The target is an AIM24 family protein from Streptomycetaceae. The site of interest is a β-strand together with its flanking loops and part of another strand, and the binder is a 68-residue minibinder.

Target sequence: MRNGITKVLAGRRVESVSGGGRLDLTLDGPVTVRVAHEFRFAAPSFAAPAEVEHFFPALTFRPTATLLALVGRTVDSARITLAGGLELGFTGGGALSVPPHAQLAPWSVVTPDGAVCAGLPGGEVSWIEAETGPGEE

Starting binder sequence: MELIGAYTIVLEDPETGKEYRAYIDIYAEDPDKPYEVYANLRQNREPNEEMEEVIKEAFKRILAEAAQ

Backbone model:
């Protein structure tokens, strides 16, 4: 069984975090994670429970110092949740979570060749697999 | 009473670029009833109507999650 999102994202270093009308998390490759509506970020902290920031890029968004501290960290885990959300873990303990959305596409993963994977309205997920799978030897 | 969740809703004022922050702390009062939670909401600035609605909806979701 292939773990497609882990193979695309895990092990990549964060090169930039940018805001505006969405979050763009650019990883080496390059590979970019785009988040359109909302997300949470749990920063590593000594406090228990960990502090969780909740952002709404659709209402204009600027990365906080906590998010900018991701630059130089590596994605150490990535999964698509059962409901169609996206969850990323980072070296150093930070965690990003993107919930599914009923009406709008909440997230996508893109390369210069186009989208690889996207969360769809209603929680389904689309994959654009390369034709290099079984036909590549 | 034990603090079991700490959330900050972070919004940006489009005219000034300044941050609006709403702080939500979730407490469990009785360890034998962890689904009975208490929440506190504080804000650093007065939100506009649109921000207020987003904050209220996010607060409601966070509280419902904690009470599961």
């Amino acid at each position: 069984m292939r773990n497609g999102i882990t193979k695309v994202l895990a092990g990549r270093r964060v090169e930039s975090v940018s805001g505006g009308g969405r979050l763009d998390l650019t990883l080496d490759g390059p590979v970019t994670v785009r988040v359109a509506h909302e997300f949470r970020f749990a920063a590593p902290s000594f406090a228990a429970p960990a502090e969780v920031e909740h952002f709404f890029p659709a209402l204009t968004f600027r990365p906080t110092a906590t998010l900018l501290a991701l630059v130089g960290r590596t994605v150490d885990s990535a999964r698509i949740t059962l409901a169609g959300g996206l969850e990323l873990g980072f070296t150093g303990g930070g965690a990003l979570s993107v919930p599914p959305h009923a009406q709008l596409a909440p997230w996508s993963v893109v390369t210069p060749d186009g989208a690889v994977c996207a969360g769809l309205p209603g929680g389904e997920v689309s994959w654009i697999e390369a034709e290099t799978g079984p036909g590549e030897e | 009473m034990e603090l079991i969740g700490a959330y900050t809703i972070v919004l940006e004022d489009p005219e000034t670029g300044k941050e609006y922050r709403a702080y939500i702390d979730i407490y469990a009062e009785d360890p034998d009833k962890p689904y009975e939670v208490y929440a506190n909401l504080r804000q650093n600035r007065e939100p506009n109507e649109e921000m207020e609605e987003v904050i209220k909806e996010a607060f409601k979701r966070i509280l419902a999650e904690a009470a599961q």

The binder's first strand pairs with the target through backbone hydrogen bonds to target Val52 and His54. Its helix rests against target Phe56 and Leu59 and forms salt bridges with target Glu38 and Arg40, while its second strand reaches target Glu53 and Arg62.

All structures here are modelled, and all binding effects are predicted from those models, not measured. Each variant is made from and compared with the reference, the best design so far, which is initially the starting binder.

## G5Q, I9V and E50I

Which tag fits the variant with G5Q, I9V and E50I: better, worse or tie?

Prediction: Worse.

In the binder's first strand, Gln5 adds a hydrogen bond to the backbone of target Ala50, Val9 keeps isoleucine's contact with target Phe56, and Tyr7 now meets target Arg40. In the helix, Ile50 only grazes target Leu59, where Glu50 rested. That loss may outweigh the gains, but the edits are not separated. The starting binder remains the reference.

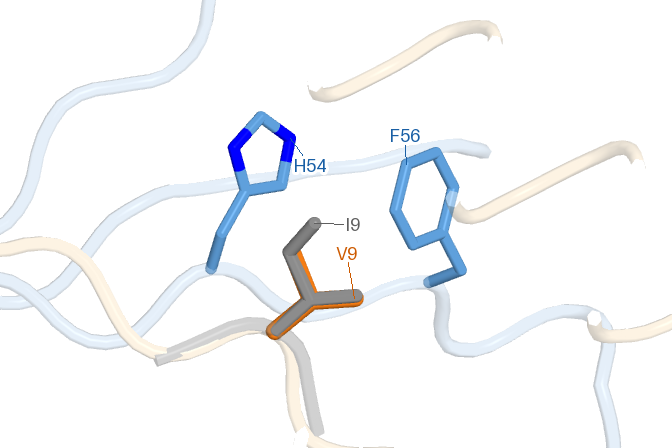
I9V beside target His54 and Phe56, with the old side chain gray, the new one orange and target residues blue. Here and below, any dashes link polar atoms that lie close in one sampled model; the text follows the consensus of the predictions, so the two can differ.

## G5W and R21T

Would you expect G5W with R21T to help the binder engage the target?

Prediction: No, the pair should greatly hinder engagement.

Binder Gly5 lies at the edge of target Pro49, and binder Arg21, in the second strand, forms a salt bridge with target Glu53. The variant cannot be placed reliably on the target, so its contacts are unknown. Tryptophan's bulk or the lost positive charge could be responsible, and neither edit is kept.

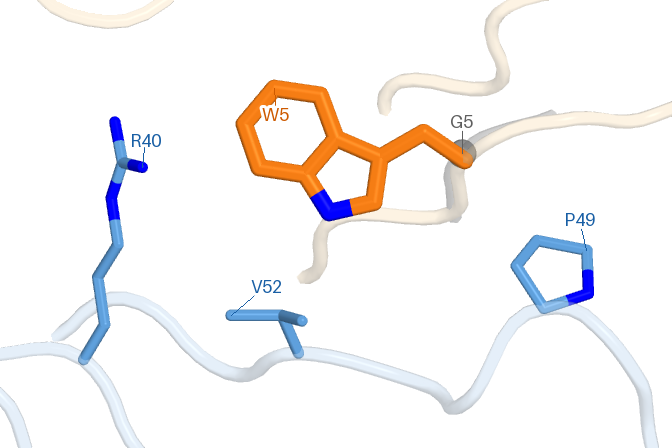
G5W laid onto the reference pose, near target Arg40, Pro49 and Val52.

## E65A

Is E65A expected to increase the binder's affinity for the target?

Prediction: No; a large decrease is expected.

Glu65, near the end of the binder's helix, pairs with target Arg40. Alanine has neither the charge nor the reach to do so, and no dependable bound arrangement emerges. Since this edit comes alone, it suggests that the salt bridge helps anchor the helix. Glu65 stays.

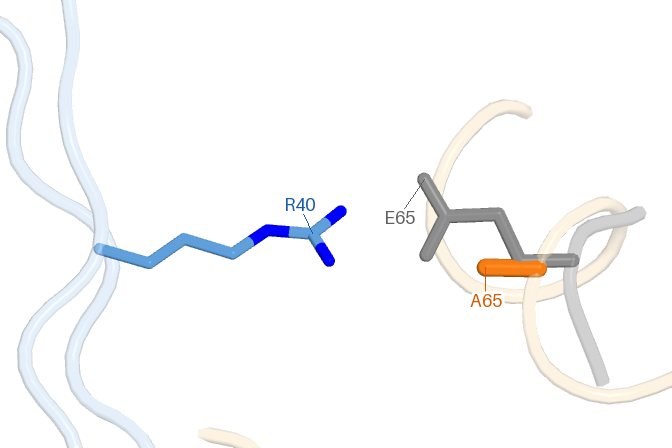
E65A laid onto the reference pose, opposite target Arg40.

## A6Y

Does A6Y leave binding unchanged?

Prediction: Yes, essentially unchanged.

Like alanine, Tyr6 in the binder's first strand lies against target Glu51 and pairs with the backbone of target Val52. Binder Thr8 gains a hydrogen bond to target Glu51, without evident benefit. The ring finds no new partner, and the reference keeps Ala6.

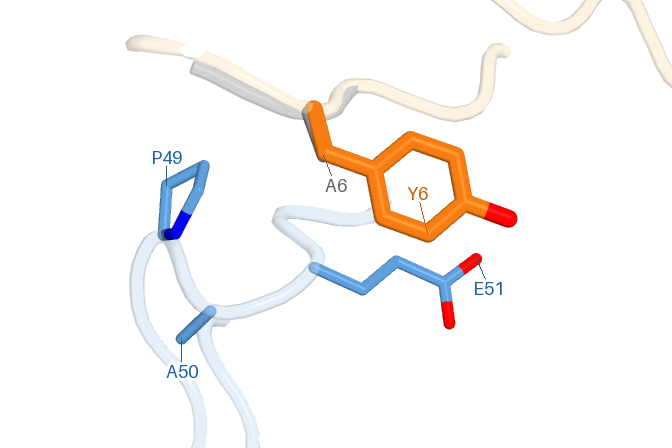
A6Y beside target Pro49, Ala50 and Glu51.

## A6R and I9V

Is the variant with A6R and I9V better, worse or a tie?

Prediction: A tie.

Binder Arg6 keeps alanine's contacts and also reaches target Pro49, but forms no salt bridge with target Glu51, to which binder Thr8 again hydrogen bonds. Binder Val9 still touches target Phe56. Valine seems tolerable here, hinting that G5Q or E50I caused the earlier decline. The reference is unchanged.

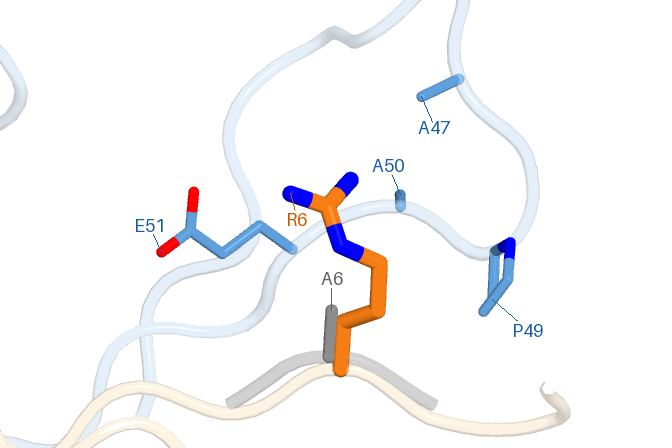
A6R beside target Ala47, Pro49, Ala50 and Glu51.

## E12A and E65Q

Would you expect E12A with E65Q to help engagement?

Prediction: No, they should hinder it severely.

Glu12, in the binder's first strand, lies along target Arg62 and hydrogen bonds to its backbone, a bond alanine's side chain cannot make. Binder Gln65 keeps glutamate's length but lacks the charge that attracts target Arg40. The variant's placement is uncertain; losing that charge would fit the E65A result, though E12A may contribute. Both edits are dropped.

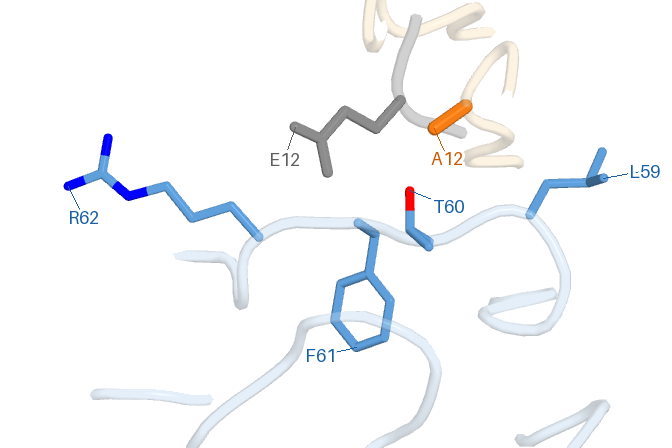
E12A beside target Leu59, Thr60, Phe61 and Arg62.

## Y7D, A58Y and E65D

Are Y7D, A58Y and E65D together expected to increase affinity?

Prediction: No; a steep decrease is expected.

In the reference, binder Tyr7 covers target Val52, and helix residues Ala58 and Glu65 meet target Phe56 and Arg40, respectively. The variant yields no trustworthy complex, and each edit is suspect: Asp7 puts charge near a nonpolar side chain, Tyr58 may crowd the interface, and Asp65 shortens a salt-bridging side chain. None is kept.

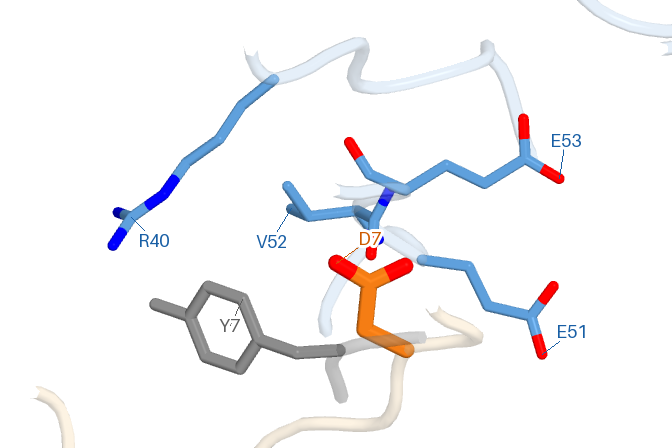
Y7D laid onto the reference pose, with target Arg40, Glu51, Val52 and Glu53.

## L3Y and A6V

Do L3Y and A6V leave binding unchanged?

Prediction: No, binding goes down sharply.

Early in the binder's first strand, Leu3 rests on target Pro49 and Ala6 on target Glu51. Both edits add bulk, and the resulting model is too uncertain to show contacts. Position 6 has already accepted larger residues, which casts suspicion on Tyr3, although valine's branching near the backbone could also matter. The reference stands.

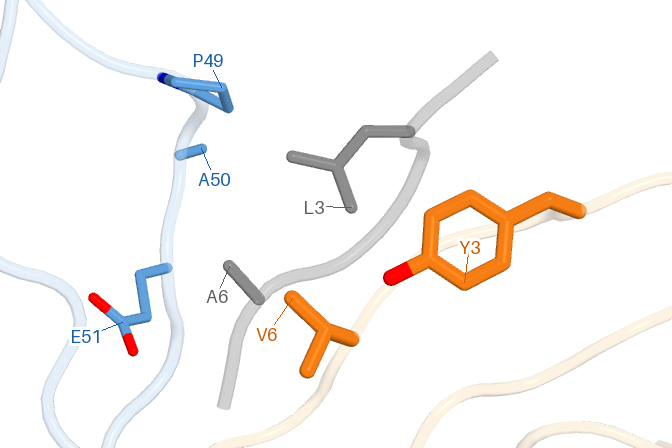
A6V and L3Y beside target Pro49, Ala50 and Glu51.

## V10A and E12D

How would you tag V10A with E12D: better, worse or tie?

Prediction: Worse, by a wide margin.

Binder Val10 sits against target Glu53 and Phe55 while pairing with the backbone of target His54. Alanine would offer less nonpolar surface, and the shorter binder Asp12 might miss the backbone of target Arg62. No reliable structure is available to check either idea, and both edits are set aside.

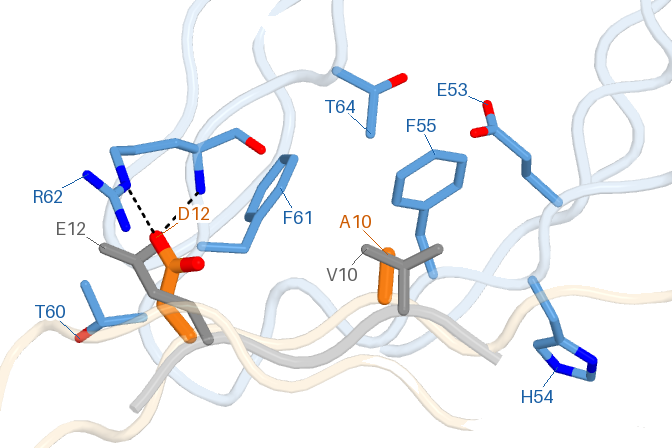
E12D and V10A with target Glu53, His54, Phe55, Phe61 and Arg62.

## I4L

Would you expect I4L to help the binder engage the target?

Prediction: No, it should strongly hinder engagement.

Ile4, in the binder's first strand, only brushes target Pro49, yet with leucine the binder has no convincing placement. The contacts do not explain this. Isoleucine's greater preference for β-strands is one possible reason, and Ile4 stays.

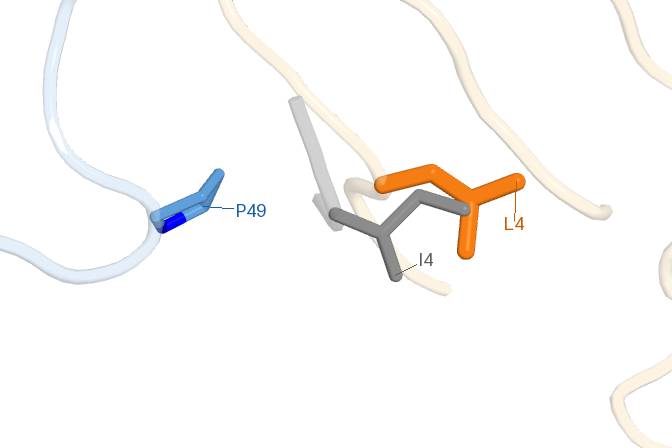
I4L near target Pro49.

## R21D

Is R21D expected to raise affinity for the target?

Prediction: No; a large drop is expected.

The edit reverses the charge that pairs the binder's second strand with target Glu53. The variant's contacts cannot be read with confidence, but trading a salt bridge for repulsion between acids is a plausible cause. The reference keeps Arg21.

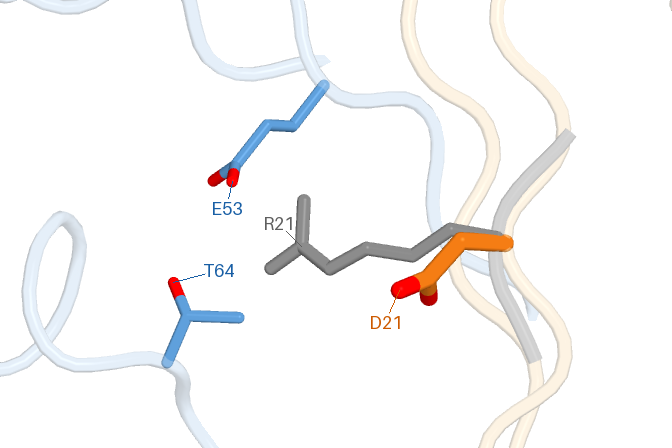
R21D laid onto the reference pose, near target Glu53 and Thr64.

## L3M and R21M

Do L3M and R21M leave binding unchanged?

Prediction: No, binding falls a long way.

Binder Met3 replaces the leucine on target Pro49, and binder Met21, though long, cannot form a salt bridge with target Glu53. Again the bound arrangement is unresolved. Every variant lacking Arg21 fares poorly, suggesting that its charge matters, but L3M may share the blame. Neither edit carries forward.

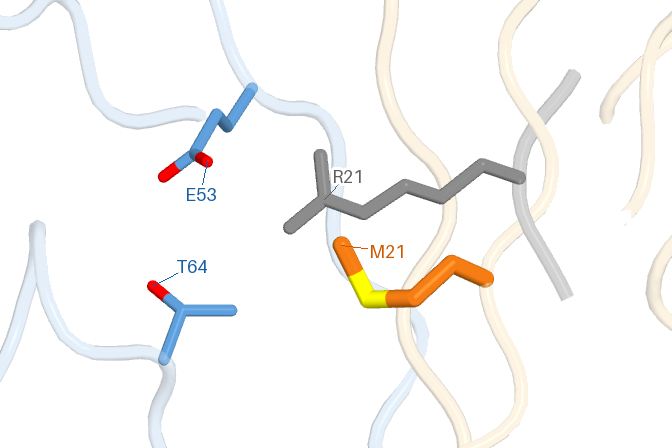
R21M near target Glu53 and Thr64.

## T8R and E12T

Which tag fits T8R with E12T: better, worse or tie?

Prediction: Better, by a wide margin.

Binder Arg8 keeps threonine's backbone pairing with target Val52 and His54. Its long, positive side chain also lies across target Glu51 and Glu53, forming a salt bridge with Glu51.

Further along the strand, Thr12 gives up glutamate's hydrogen bond to target Arg62 but stays against that residue, and binder Leu11 gains contact with target Leu59. Matching the acidic patch is a likely benefit, though this variant cannot divide the credit. Both edits enter the new reference.

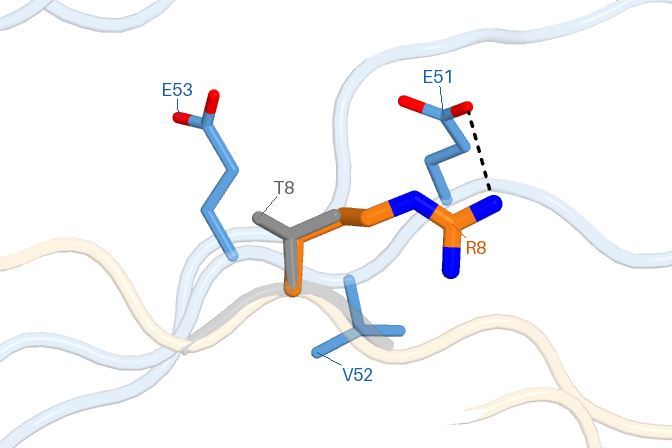
T8R beside target Glu51, Val52 and Glu53.

## R8I

Would you expect R8I to help engagement?

Prediction: No, it should hinder engagement.

Binder Ile8 preserves the strand pairing but loses the side-chain contacts with target Glu51 and Glu53, including the salt bridge. With binder Thr12 held constant, this indicates that arginine itself contributes, probably through both reach and charge. Arg8 stays.

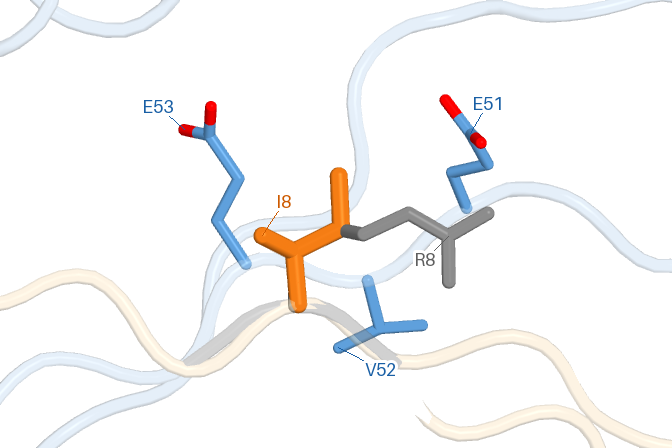
R8I beside target Glu51, Val52 and Glu53.

## A6K

Is A6K expected to increase affinity?

Prediction: No; a decrease is expected.

Binder Lys6 retains the backbone bond to target Val52 but leans on target Pro49 instead of Glu51, forming no salt bridge. Arginine seemed tolerable here before binder Arg8 arrived, so perhaps another positive charge is now unhelpful. The reference keeps Ala6.

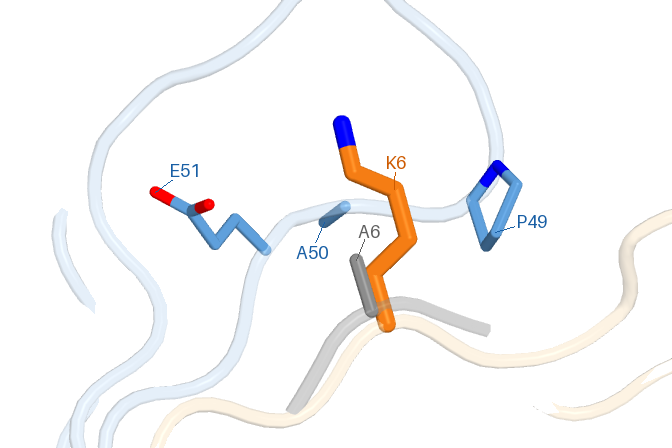
A6K beside target Pro49, Ala50 and Glu51.

## L11F

Does L11F leave binding unchanged?

Prediction: No, binding goes up.

Leu11, in the binder's first strand, touches target Phe56 and Leu59. Phenylalanine keeps both partners and extends to target Thr60, while binder Pro14 loses its contact there. The broad aromatic ring probably fits this largely nonpolar loop surface more fully. L11F joins the reference.

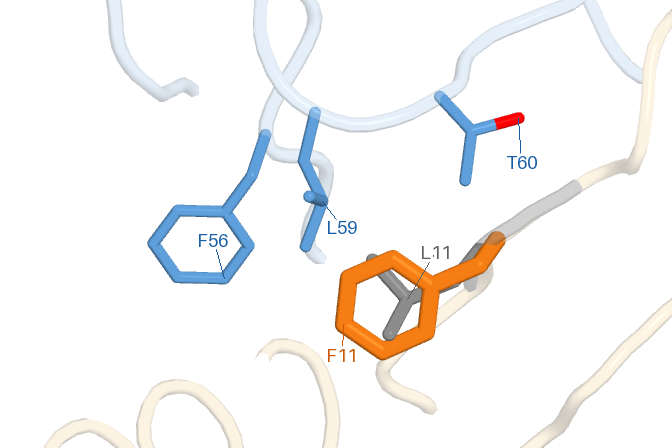
L11F beside target Phe56, Leu59 and Thr60.

## Y7H, P14A and A58T

Is the variant with Y7H, P14A and A58T better, worse or a tie?

Prediction: Better.

Binder His7 keeps tyrosine's contact with target Val52 and adds packing and a hydrogen bond with target His54. In the binder's helix, Thr58 stays on target Phe56 and also reaches His54, as binder Ile62 now does. In the binder's loop, Ala14 keeps a backbone hydrogen bond to target Arg62 and adds one to target Thr60, perhaps helped by the backbone NH that proline lacks.

The gain could come from enclosing His54, from the loop, or from both. All three edits enter the reference.

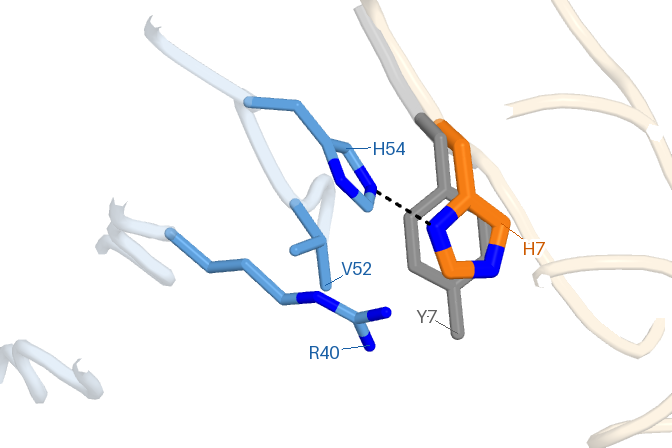
Y7H beside target Arg40, Val52 and His54.

## A6K, R8I and M51E

Would you expect A6K, R8I and M51E together to help engagement?

Prediction: No, they should greatly hinder it.

The salt bridge to target Glu51 passes from binder Arg8 to Lys6, while Ile8 still touches target Glu51 and Glu53 without balancing their charge. In the binder's helix, Met51 skims target Leu59 and Thr60, but its glutamate replacement makes no lasting contact.

Binder Phe11 and Ala14 lose their contacts with target Thr60, and binder Thr12 trades backbone pairing with target Phe61 for a hydrogen bond to the backbone of target Arg62. The relocated salt bridge apparently cannot compensate. A6K and R8I were each unfavorable alone, while the share of M51E is unknown. The reference is unchanged.

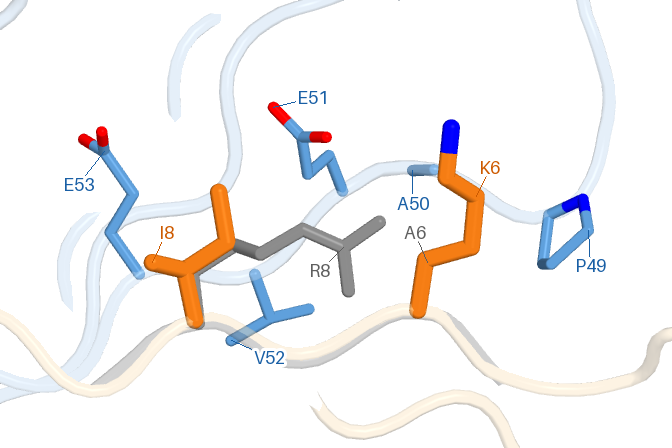
R8I and A6K beside target Pro49, Ala50, Glu51, Val52 and Glu53.

## The resulting design

The best design carries Y7H, T8R, L11F, E12T, P14A and A58T. Its interface is modelled with confidence, and it is predicted to bind far better than the starting binder.

Final binder sequence: MELIGAHRIVFTDAETGKEYRAYIDIYAEDPDKPYEVYANLRQNREPNEEMEEVIKETFKRILAEAAQ

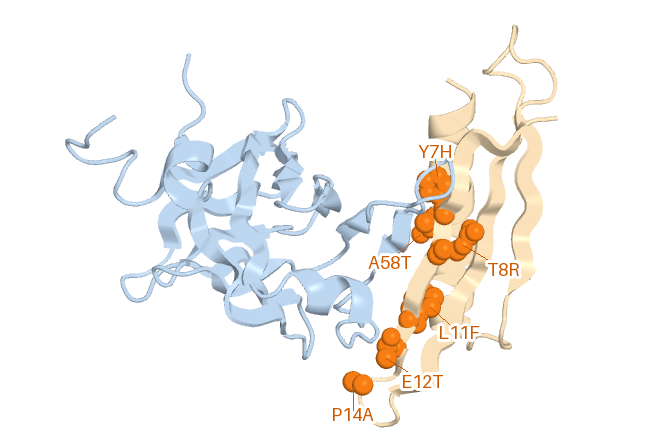
The whole final complex, with the target pale blue, the binder pale orange and side chains that differ from the start as orange spheres.

## What this target wants

The predictions favor a binder strand whose backbone pairs with target Val52, His54 and Phe61 through positions 6, 8, 10 and 12. Around it they favor long, complementary charges: binder Arg8 and Arg21 for target Glu51 and Glu53, and binder Glu65 for target Arg40. Binder Arg61 also pairs with target Glu38, though no variant tests it.

The target's nonpolar surface is best served in these models by an aromatic ring at binder position 11, with Ile9 and Val54 on target Phe56 and Val10 on target Phe55. Binder His7 and Thr58, modest polar residues around target His54, are favored as a group with Ala14.

The predictions argue against removing the charge at binder position 65, reversing it at 21, or replacing Arg8 with isoleucine. They also favor leaving the start of the binder's strand alone: larger residues at position 6 bring no gain, and every variant that alters positions 3 to 5 fares worse.